The binder covers a patch on a metal-dependent phosphohydrolase from Actinomycetota, where helical surfaces meet neighbouring loops. Small and hydrophobic side chains make up much of the patch, with charged ones among them. The binder is a helical miniprotein of 64 residues.

Target sequence: MTPATSLAEVVSLYQRWGDDNYDEDLSQLAHAEQTAARAVASGSGEALIAAALLHDVGHLLHLAALSDARHETSGPAYLGALFGPDITDPIALHVEAKRYLCAVDATYHDTLSVGSRQSLVRQGGPMTATDSAAFETQPGWGDAVQLRRWDDEGKVDGLTVAPLAEYLPLLEGLRR

Starting binder: MSLRQRLLAEVAREMREHPDVSFTREEVDELAREFVAKNGITDPSRAERLAALARIYVYFMEAQ

Modelled complex:
């Protein structure tokens, strides 16, 4: 898989593939936009807002037949030429962050959508105490936990938020 | 509080003071321009990013 060399390439991927379903009621593009909108509303830094917007880009790579790797692996690899680890590290860890939250927050598992609970099983289930401790040593782990919470919230039926294009000035300021 | 957080707090305050009105893009851009001027921000890229964040925020809050 070849890393993206321009923001236009990344935007094109969302234009061509973003209308595919994230789940039964939400497109990949809508989910990306809702996750990013929650990051903005929280007053988050620009890097983590960009991570929220782009966190699921790996699913689009799969739809485009550009990668069969897990989306939290292919996404950071695809973005790594354009953005630094303050953006790519939280993305790389956001699936593990779900497993972590299931282990450390007793109420978290029951708040997950049906799809997220089903994928949790395939992803290895809640972390053990040992795995949780190791996760807390990873650069970007705290940001990944915050990103994961927005990811979980960014699936509201019928909610229209700012389109991806409004984020372009922010992405241009963050790129290498 | 960061400049970004202060801008969004000012935008939120304006929205609360006018709860029955939707803000136009131009009105949001003017709020951002006033904030930029008040805070001495001269870098056009930073000013544009602040304006974008204000527009994204208003869009989200009005859509709920």
């Amino acid at each position: 898989m070849t890393p993206a060399t321009s923001l236009a390439e990344v935007v094109s991927l969302y234009q061509r593939w973003g209308d595919d379903n994230y789940d039964e009621d939400l497109s990949q593009l809508a989910h990306a936009e809702q996750t990013a909108a929650r990051a903005v509303a929280s007053g988050s830094g620009e890097a983590l807002i960009a991570a929220a917007l782009l966190h699921d880009v790996g699913h689009l790579l799969h739809l485009a037949a550009l990668s069969d790797a897990r989306h939290e692996t292919s996404g950071p690899a695809y973005l790594g030429a354009l953005f630094g680890p303050d953006i790519t590290d939280p993305i790389a860890l956001h699936v593990e962050a779900k497993r972590y939250l299931c282990a450390v927050d007793a109420t978290y598992h029951d708040t997950l959508s049906v799809g997220s609970r089903q994928s949790l099983v395939r992803q290895g289930g809640p972390m053990t105490a040992t795995d949780s401790a190791a996760f807390e040593t990873q650069p970007g782990w705290g940001d990944a936990v915050q990103l994961r919470r927005w990811d979980d919230e960014g699936k509201v039926d019928g909610l229209t938020v700012a389109p991806l294009a409004e984020y372009l000035p922010l992405l241009e300021g963050l790129r290498r | 509080m960061s400049l970004r957080q202060r801008l969004l707090a000012e935008v939120a305050r304006e929205m609360r003071e006018h709860p029955d009105v939707s803000f136009t893009r131009e009105e949001v851009d003017e709020l951002a321009r006033e904030f930029v001027a008040k805070n001495g921000i001269t870098d056009p890229s930073r000013a544009e990013r602040l304006a974008a964040l204000a527009r994204i925020y208003v869009y989200f809050m009005e859509a709920q």

All structures and binding effects here are predicted by computer, not measured in a laboratory. Each variant is built from the baseline, the best design so far, and compared with it. Replacements are always in the binder.

## Position 56

How does p.Ile56Gly affect the favourability of binding?

Result: It is predicted to go down. Ile56, in the binder's third helix, lies against the target's Val40, Ala162, Glu166 and Tyr167. With glycine, the binder cannot be placed reliably. Removing the side chain probably leaves a hollow and may loosen the helix.

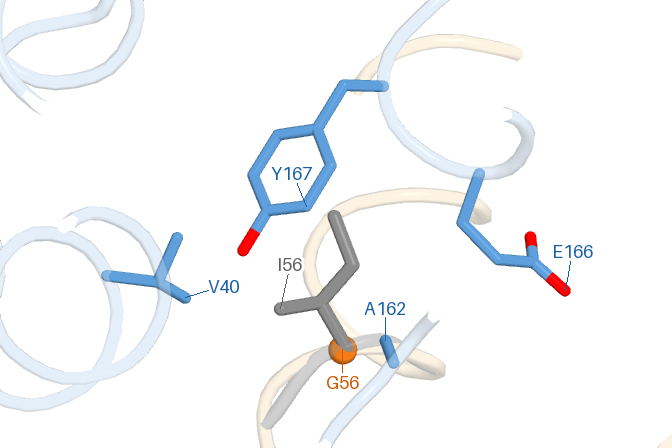
p.Ile56Gly overlaid on the baseline pose, with the old side chain gray, the new residue orange and target Val40, Ala162, Glu166 and Tyr167 blue. Dashes in these pictures mark polar contacts in a single prediction; the discussion ignores those that don't recur across predictions.

## Positions 49 and 60

Where does the variant with p.Arg49Lys and p.Phe60Val stand against the baseline?

Result: Far behind in predicted binding. In the third helix, Arg49 forms a salt bridge with target Glu46 and touches Pro169 and Leu170, while Phe60 covers target Ala37, Arg38, Ala41 and Val161. The variant's pose is uncertain. Both side chains shrink, so either could be responsible.

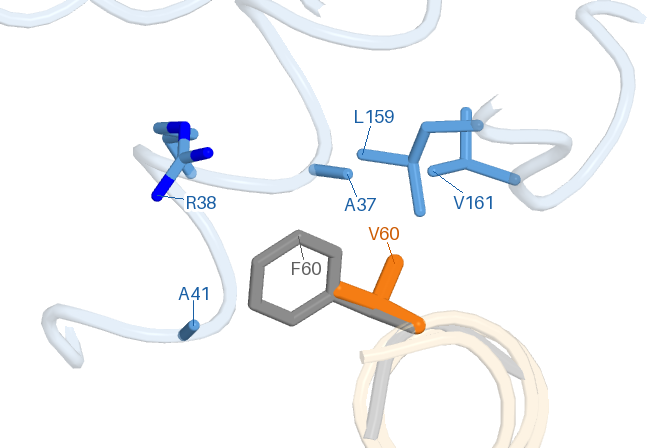
p.Phe60Val overlaid on the baseline pose, near target Ala37, Arg38, Ala41 and Val161.

## Positions 4 and 60

What is the verdict on p.Arg4Thr with p.Phe60Glu?

Result: Strongly detrimental, by prediction. Arg4, in the first helix, hydrogen-bonds to the backbone of target Gly43 and Ser44. No dependable pose emerges for the variant. Glutamate may be costly on the largely nonpolar surface that Phe60 covers, but this pair cannot separate the effects.

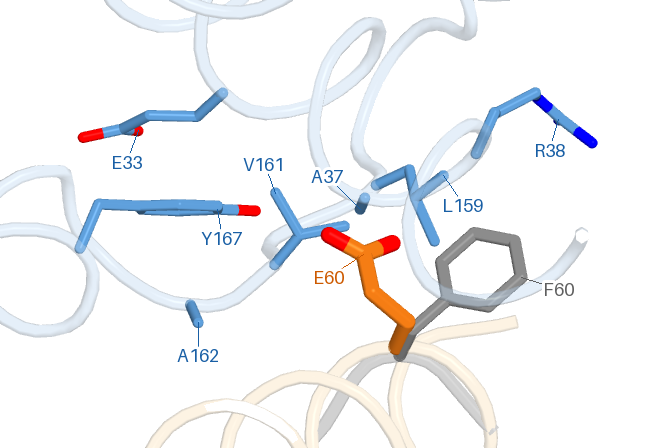
p.Phe60Glu overlaid on the baseline pose, near target Ala37, Arg38 and Val161.

## Positions 25 and 49

True or false: p.Arg25Lys with p.Arg49Leu would outperform the baseline.

Result: False; it is predicted to underperform badly. Arg25, in the second helix, pairs with target Glu166, as Arg49 does with Glu46. Lysine keeps a positive charge, whereas leucine cannot form a salt bridge. The modelled placement is unreliable, and neither replacement can be singled out.

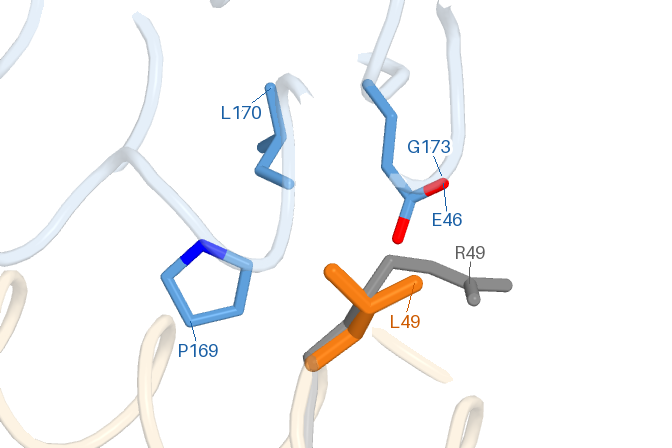
p.Arg49Leu overlaid on the baseline pose, near target Glu46, Pro169 and Leu170.

## Position 60

True or false: the p.Phe60Tyr variant binds less tightly than the baseline.

Result: False; it is predicted to bind much more tightly and becomes the baseline. Tyrosine keeps the ring's contacts with target Ala37, Arg38, Ala41 and Val161 and adds a hydrogen bond to Arg38. The new hydroxyl probably explains the gain, supplying a polar partner without giving up nonpolar cover.

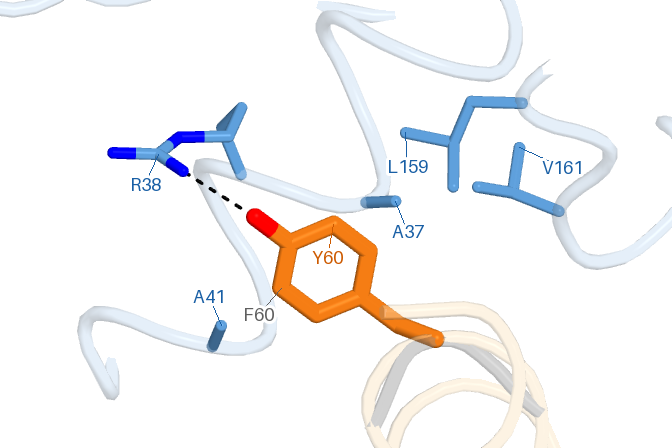
p.Phe60Tyr beside target Ala37, Arg38, Ala41 and Val161.

## Positions 31 and 48

What is the likely effect of p.Leu31Ile with p.Glu48Arg?

Result: A predicted gain in binding, and both replacements are carried forward. Position 31, in the second helix, has no lasting target contact before or after. In the third helix, Glu48 rests on target Pro169, which arginine only grazes. Binder Tyr59 also trades target Thr160 for Pro163. More positive charge may suit the target's nearby glutamates, but the contacts do not settle the cause.

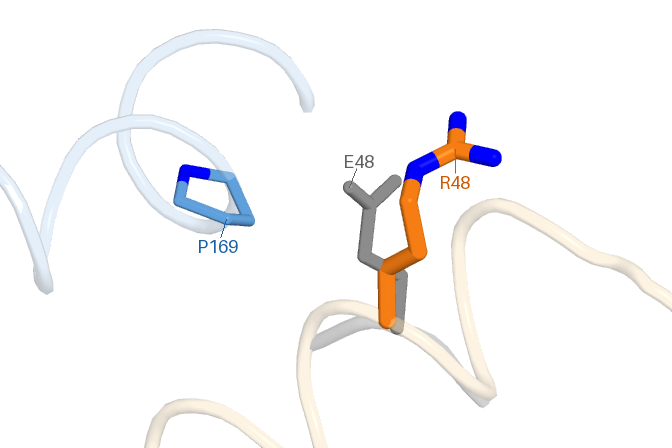
p.Glu48Arg beside target Pro169.

## Position 8

How does p.Leu8Trp affect the favourability of binding?

Result: It falls sharply in the prediction. Leu8, in the first helix, makes a hydrophobic contact with target Val40. Tryptophan leaves the pose in doubt, perhaps because its double ring is too bulky for the space.

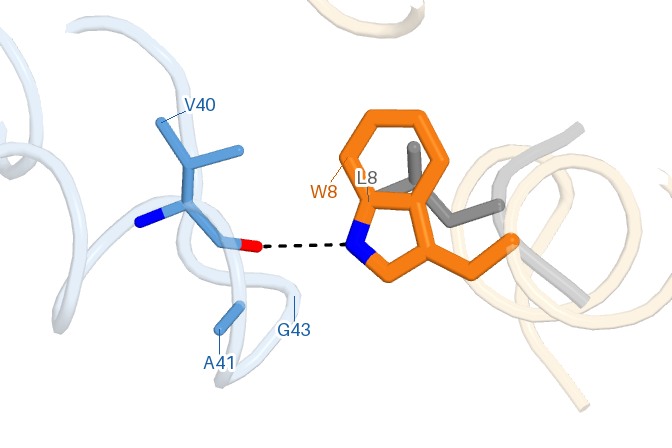
p.Leu8Trp beside target Val40, Ala41 and Gly43.

## Position 49, phenylalanine

Where does p.Arg49Phe stand against the baseline?

Result: Far behind in predicted binding, with no trustworthy pose. Binder Arg49 combines a salt bridge to target Glu46 with contact along Pro169 and Leu170. A ring might suit those nonpolar residues, but offers the glutamate no partner.

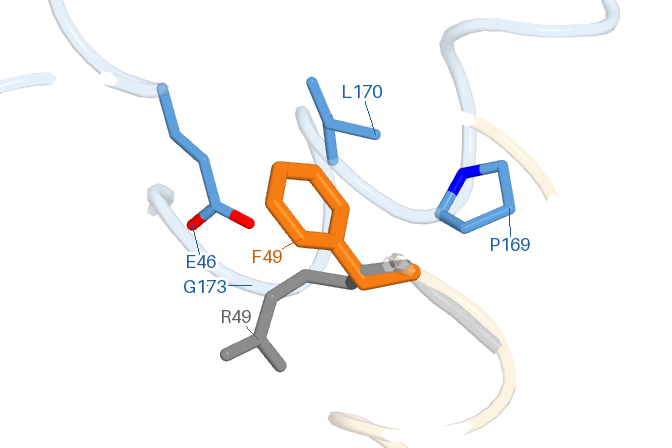
p.Arg49Phe overlaid on the baseline pose, near target Glu46, Pro169 and Leu170.

## Position 49, histidine

What is the verdict on p.Arg49His?

Result: Predicted to be strongly detrimental. The binder's placement is again uncertain. Histidine is polar but shorter and mostly uncharged at neutral pH, so it probably cannot reproduce arginine's pairing with target Glu46.

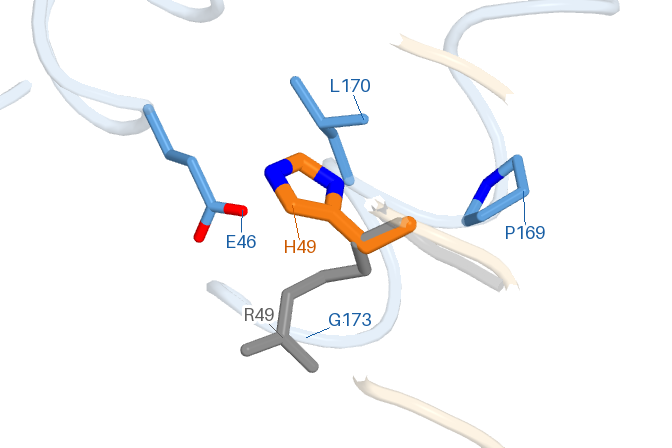
p.Arg49His overlaid on the baseline pose, near target Glu46, Pro169 and Leu170.

## Positions 4 and 53

True or false: p.Arg4Ser with p.Leu53Tyr would outperform the baseline.

Result: False; predicted binding is far weaker. In the baseline, Arg4 hydrogen-bonds to the backbone of target Ser44, and Leu53, in the third helix, sits against target Val40 and Leu170. The variant has no clear pose. Tyrosine may crowd that hydrophobic spot, though serine could also contribute.

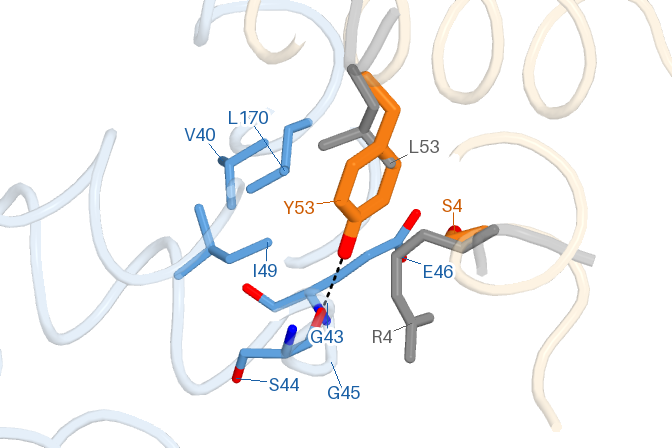
p.Arg4Ser and p.Leu53Tyr with target Val40, Ser44, Gly45 and Leu170.

## Position 49, lysine

True or false: the p.Arg49Lys variant binds less tightly than the baseline.

Result: True; it is predicted to bind much less tightly. Yet lysine keeps the salt bridge to target Glu46 and the contacts with Pro169 and Leu170, while binder Tyr59 slips from target Pro163 back to Thr160. These contacts hardly explain so large a loss. Arginine's reach and broad, flat tip may matter beyond its charge.

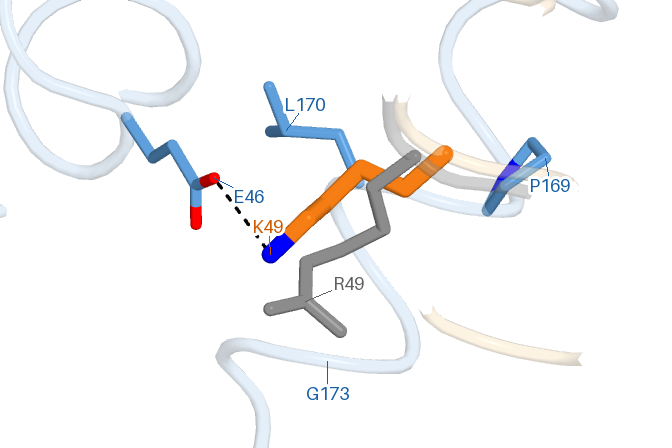
p.Arg49Lys beside target Glu46, Pro169 and Leu170.

## Position 56, valine

What is the likely effect of p.Ile56Val?

Result: A large predicted loss in binding, with an unreliable pose. Valine is just one carbon smaller. Together with the glycine variant, this suggests that the space among target Val40, Ala162, Glu166 and Tyr167 needs isoleucine's full length.

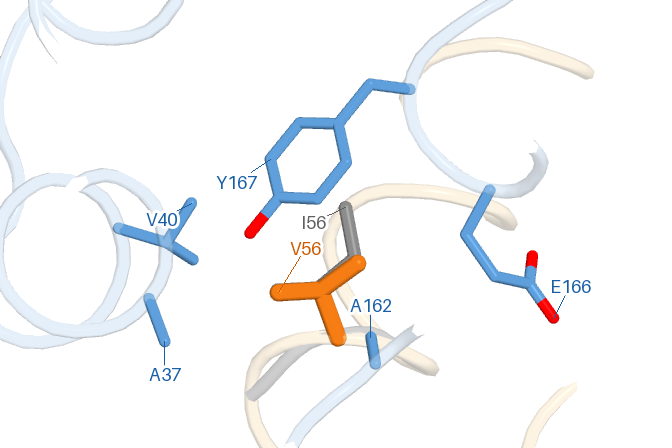
p.Ile56Val overlaid on the baseline pose, near target Val40, Ala162, Glu166 and Tyr167.

## Position 4, threonine

How does p.Arg4Thr alone affect the favourability of binding?

Result: It is predicted to go up, and this variant becomes the baseline. Threonine gives up arginine's hydrogen bond to the backbone of target Ser44 and its contact with Gly45, merely brushing Ser44. The contacts do not explain the gain, though a long, flexible side chain may cost more here than it returns. In hindsight, p.Phe60Glu is the likelier cause of the earlier paired loss.

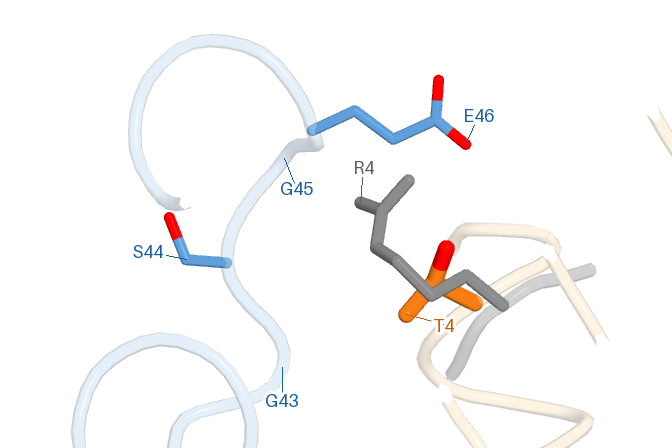
p.Arg4Thr beside target Gly43, Ser44 and Gly45.

## Position 52

Where does p.Ala52Ile stand against the baseline?

Result: Behind in predicted binding. Both residues touch target Pro169 from the third helix. In the variant, binder Arg48 gains contact with Pro169 and Tyr60 with Val161, while Tyr59 moves from target Pro163 to Thr160. The extra bulk may nudge the helix into a less favourable position, despite the added contacts.

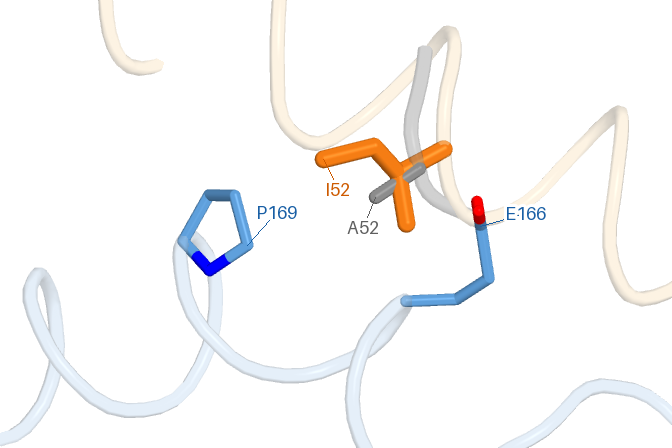
p.Ala52Ile beside target Glu166 and Pro169.

## Positions 55 and 57

What is the verdict on p.Arg55Val with p.Tyr57Leu?

Result: Strongly detrimental in the prediction. Both sit in the third helix. Arg55 forms a salt bridge with target Glu166, which valine scarcely reaches, whereas leucine preserves Tyr57's contact with target Ala41. The lost bridge is the likelier cause, but neither replacement is tested alone.

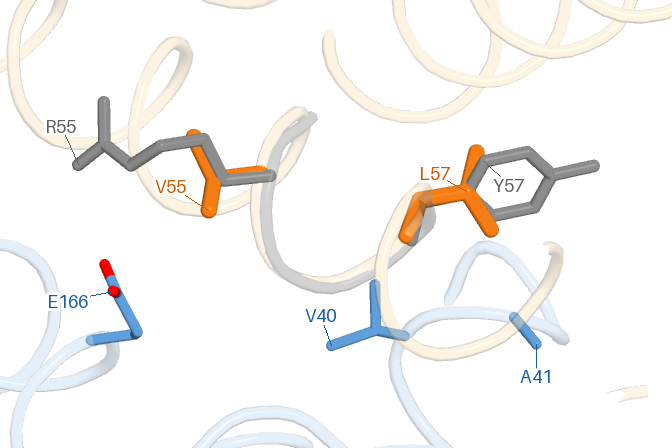
p.Arg55Val and p.Tyr57Leu with target Val40, Ala41 and Glu166.

## Position 4, lysine

True or false: p.Thr4Lys would outperform the baseline.

Result: False; it is predicted to fall far short. Thr4 sits lightly against target Ser44, and with lysine the pose becomes doubtful. As arginine also trails threonine, long cationic side chains seem less suited to this spot beside the target's loop.

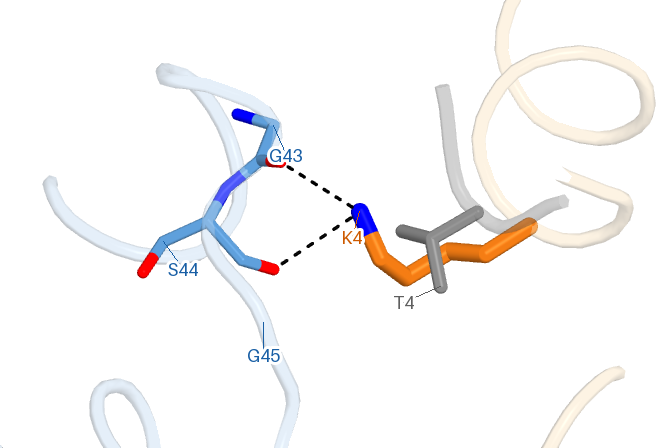
p.Thr4Lys beside target Gly43, Ser44 and Gly45.

## Position 49, glutamine

True or false: the p.Arg49Gln variant binds less tightly than the baseline.

Result: True; predicted binding is much weaker. Glutamine loses the salt bridge to target Glu46 and only skims Pro169, Leu170 and Gly173. Binder Tyr59 shifts from target Pro163 to Thr160, and Tyr60 gains Val161. Given the lysine result, both charge and shape probably matter here.

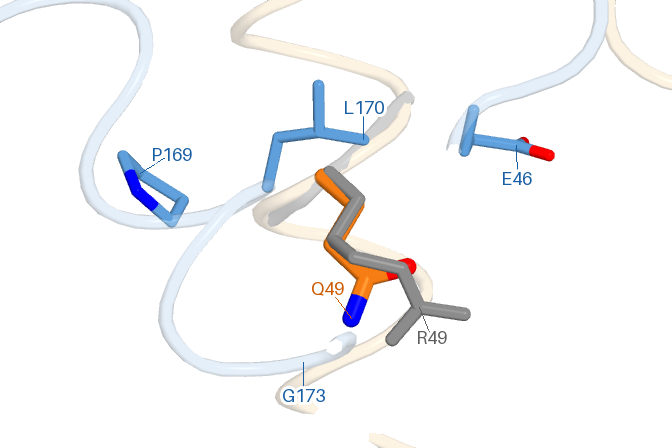
p.Arg49Gln beside target Glu46, Pro169, Leu170 and Gly173.

## What this target wants

The best design carries p.Arg4Thr, p.Leu31Ile, p.Glu48Arg and p.Phe60Tyr. Its interface is modelled with confidence, and it is predicted to bind far better than the starting binder.

Final binder: MSLTQRLLAEVAREMREHPDVSFTREEVDEIAREFVAKNGITDPSRARRLAALARIYVYYMEAQ

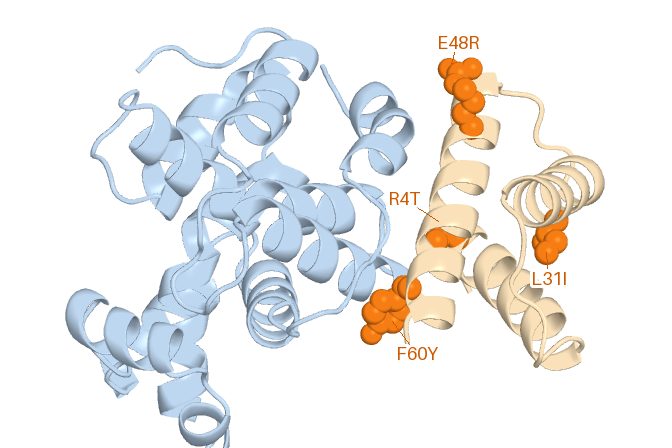
The final complex, with the target pale blue, the binder pale orange and side chains that differ from the start as orange spheres.

The predictions favour an interface carried mainly by the binder's third helix. Its hydrophobic centre needs closely fitted side chains: Ile56 and Leu53, joined by Leu8 from the first helix, around target Val40, and a small Ala52 against Pro169. Position 60 favours tyrosine, which covers target Ala37 and Ala41 and hydrogen-bonds to Arg38. Binder Tyr59 lies along the target loop from Val161 to Pro163.

Around this centre, the predictions favour arginines facing the target's glutamates. Binder Arg49, paired with Glu46, outperforms every substitute tried. Arg25 and Arg55 pair with Glu166, though their importance, like that of Leu53 and the benefit of Ile31 and Arg48, rests on combined replacements. Position 4 favours a compact threonine.

The predictions argue against shrinking Ile56, adding bulk at positions 8 or 52, placing a long cationic side chain at position 4, or treating lysine as a stand-in for Arg49.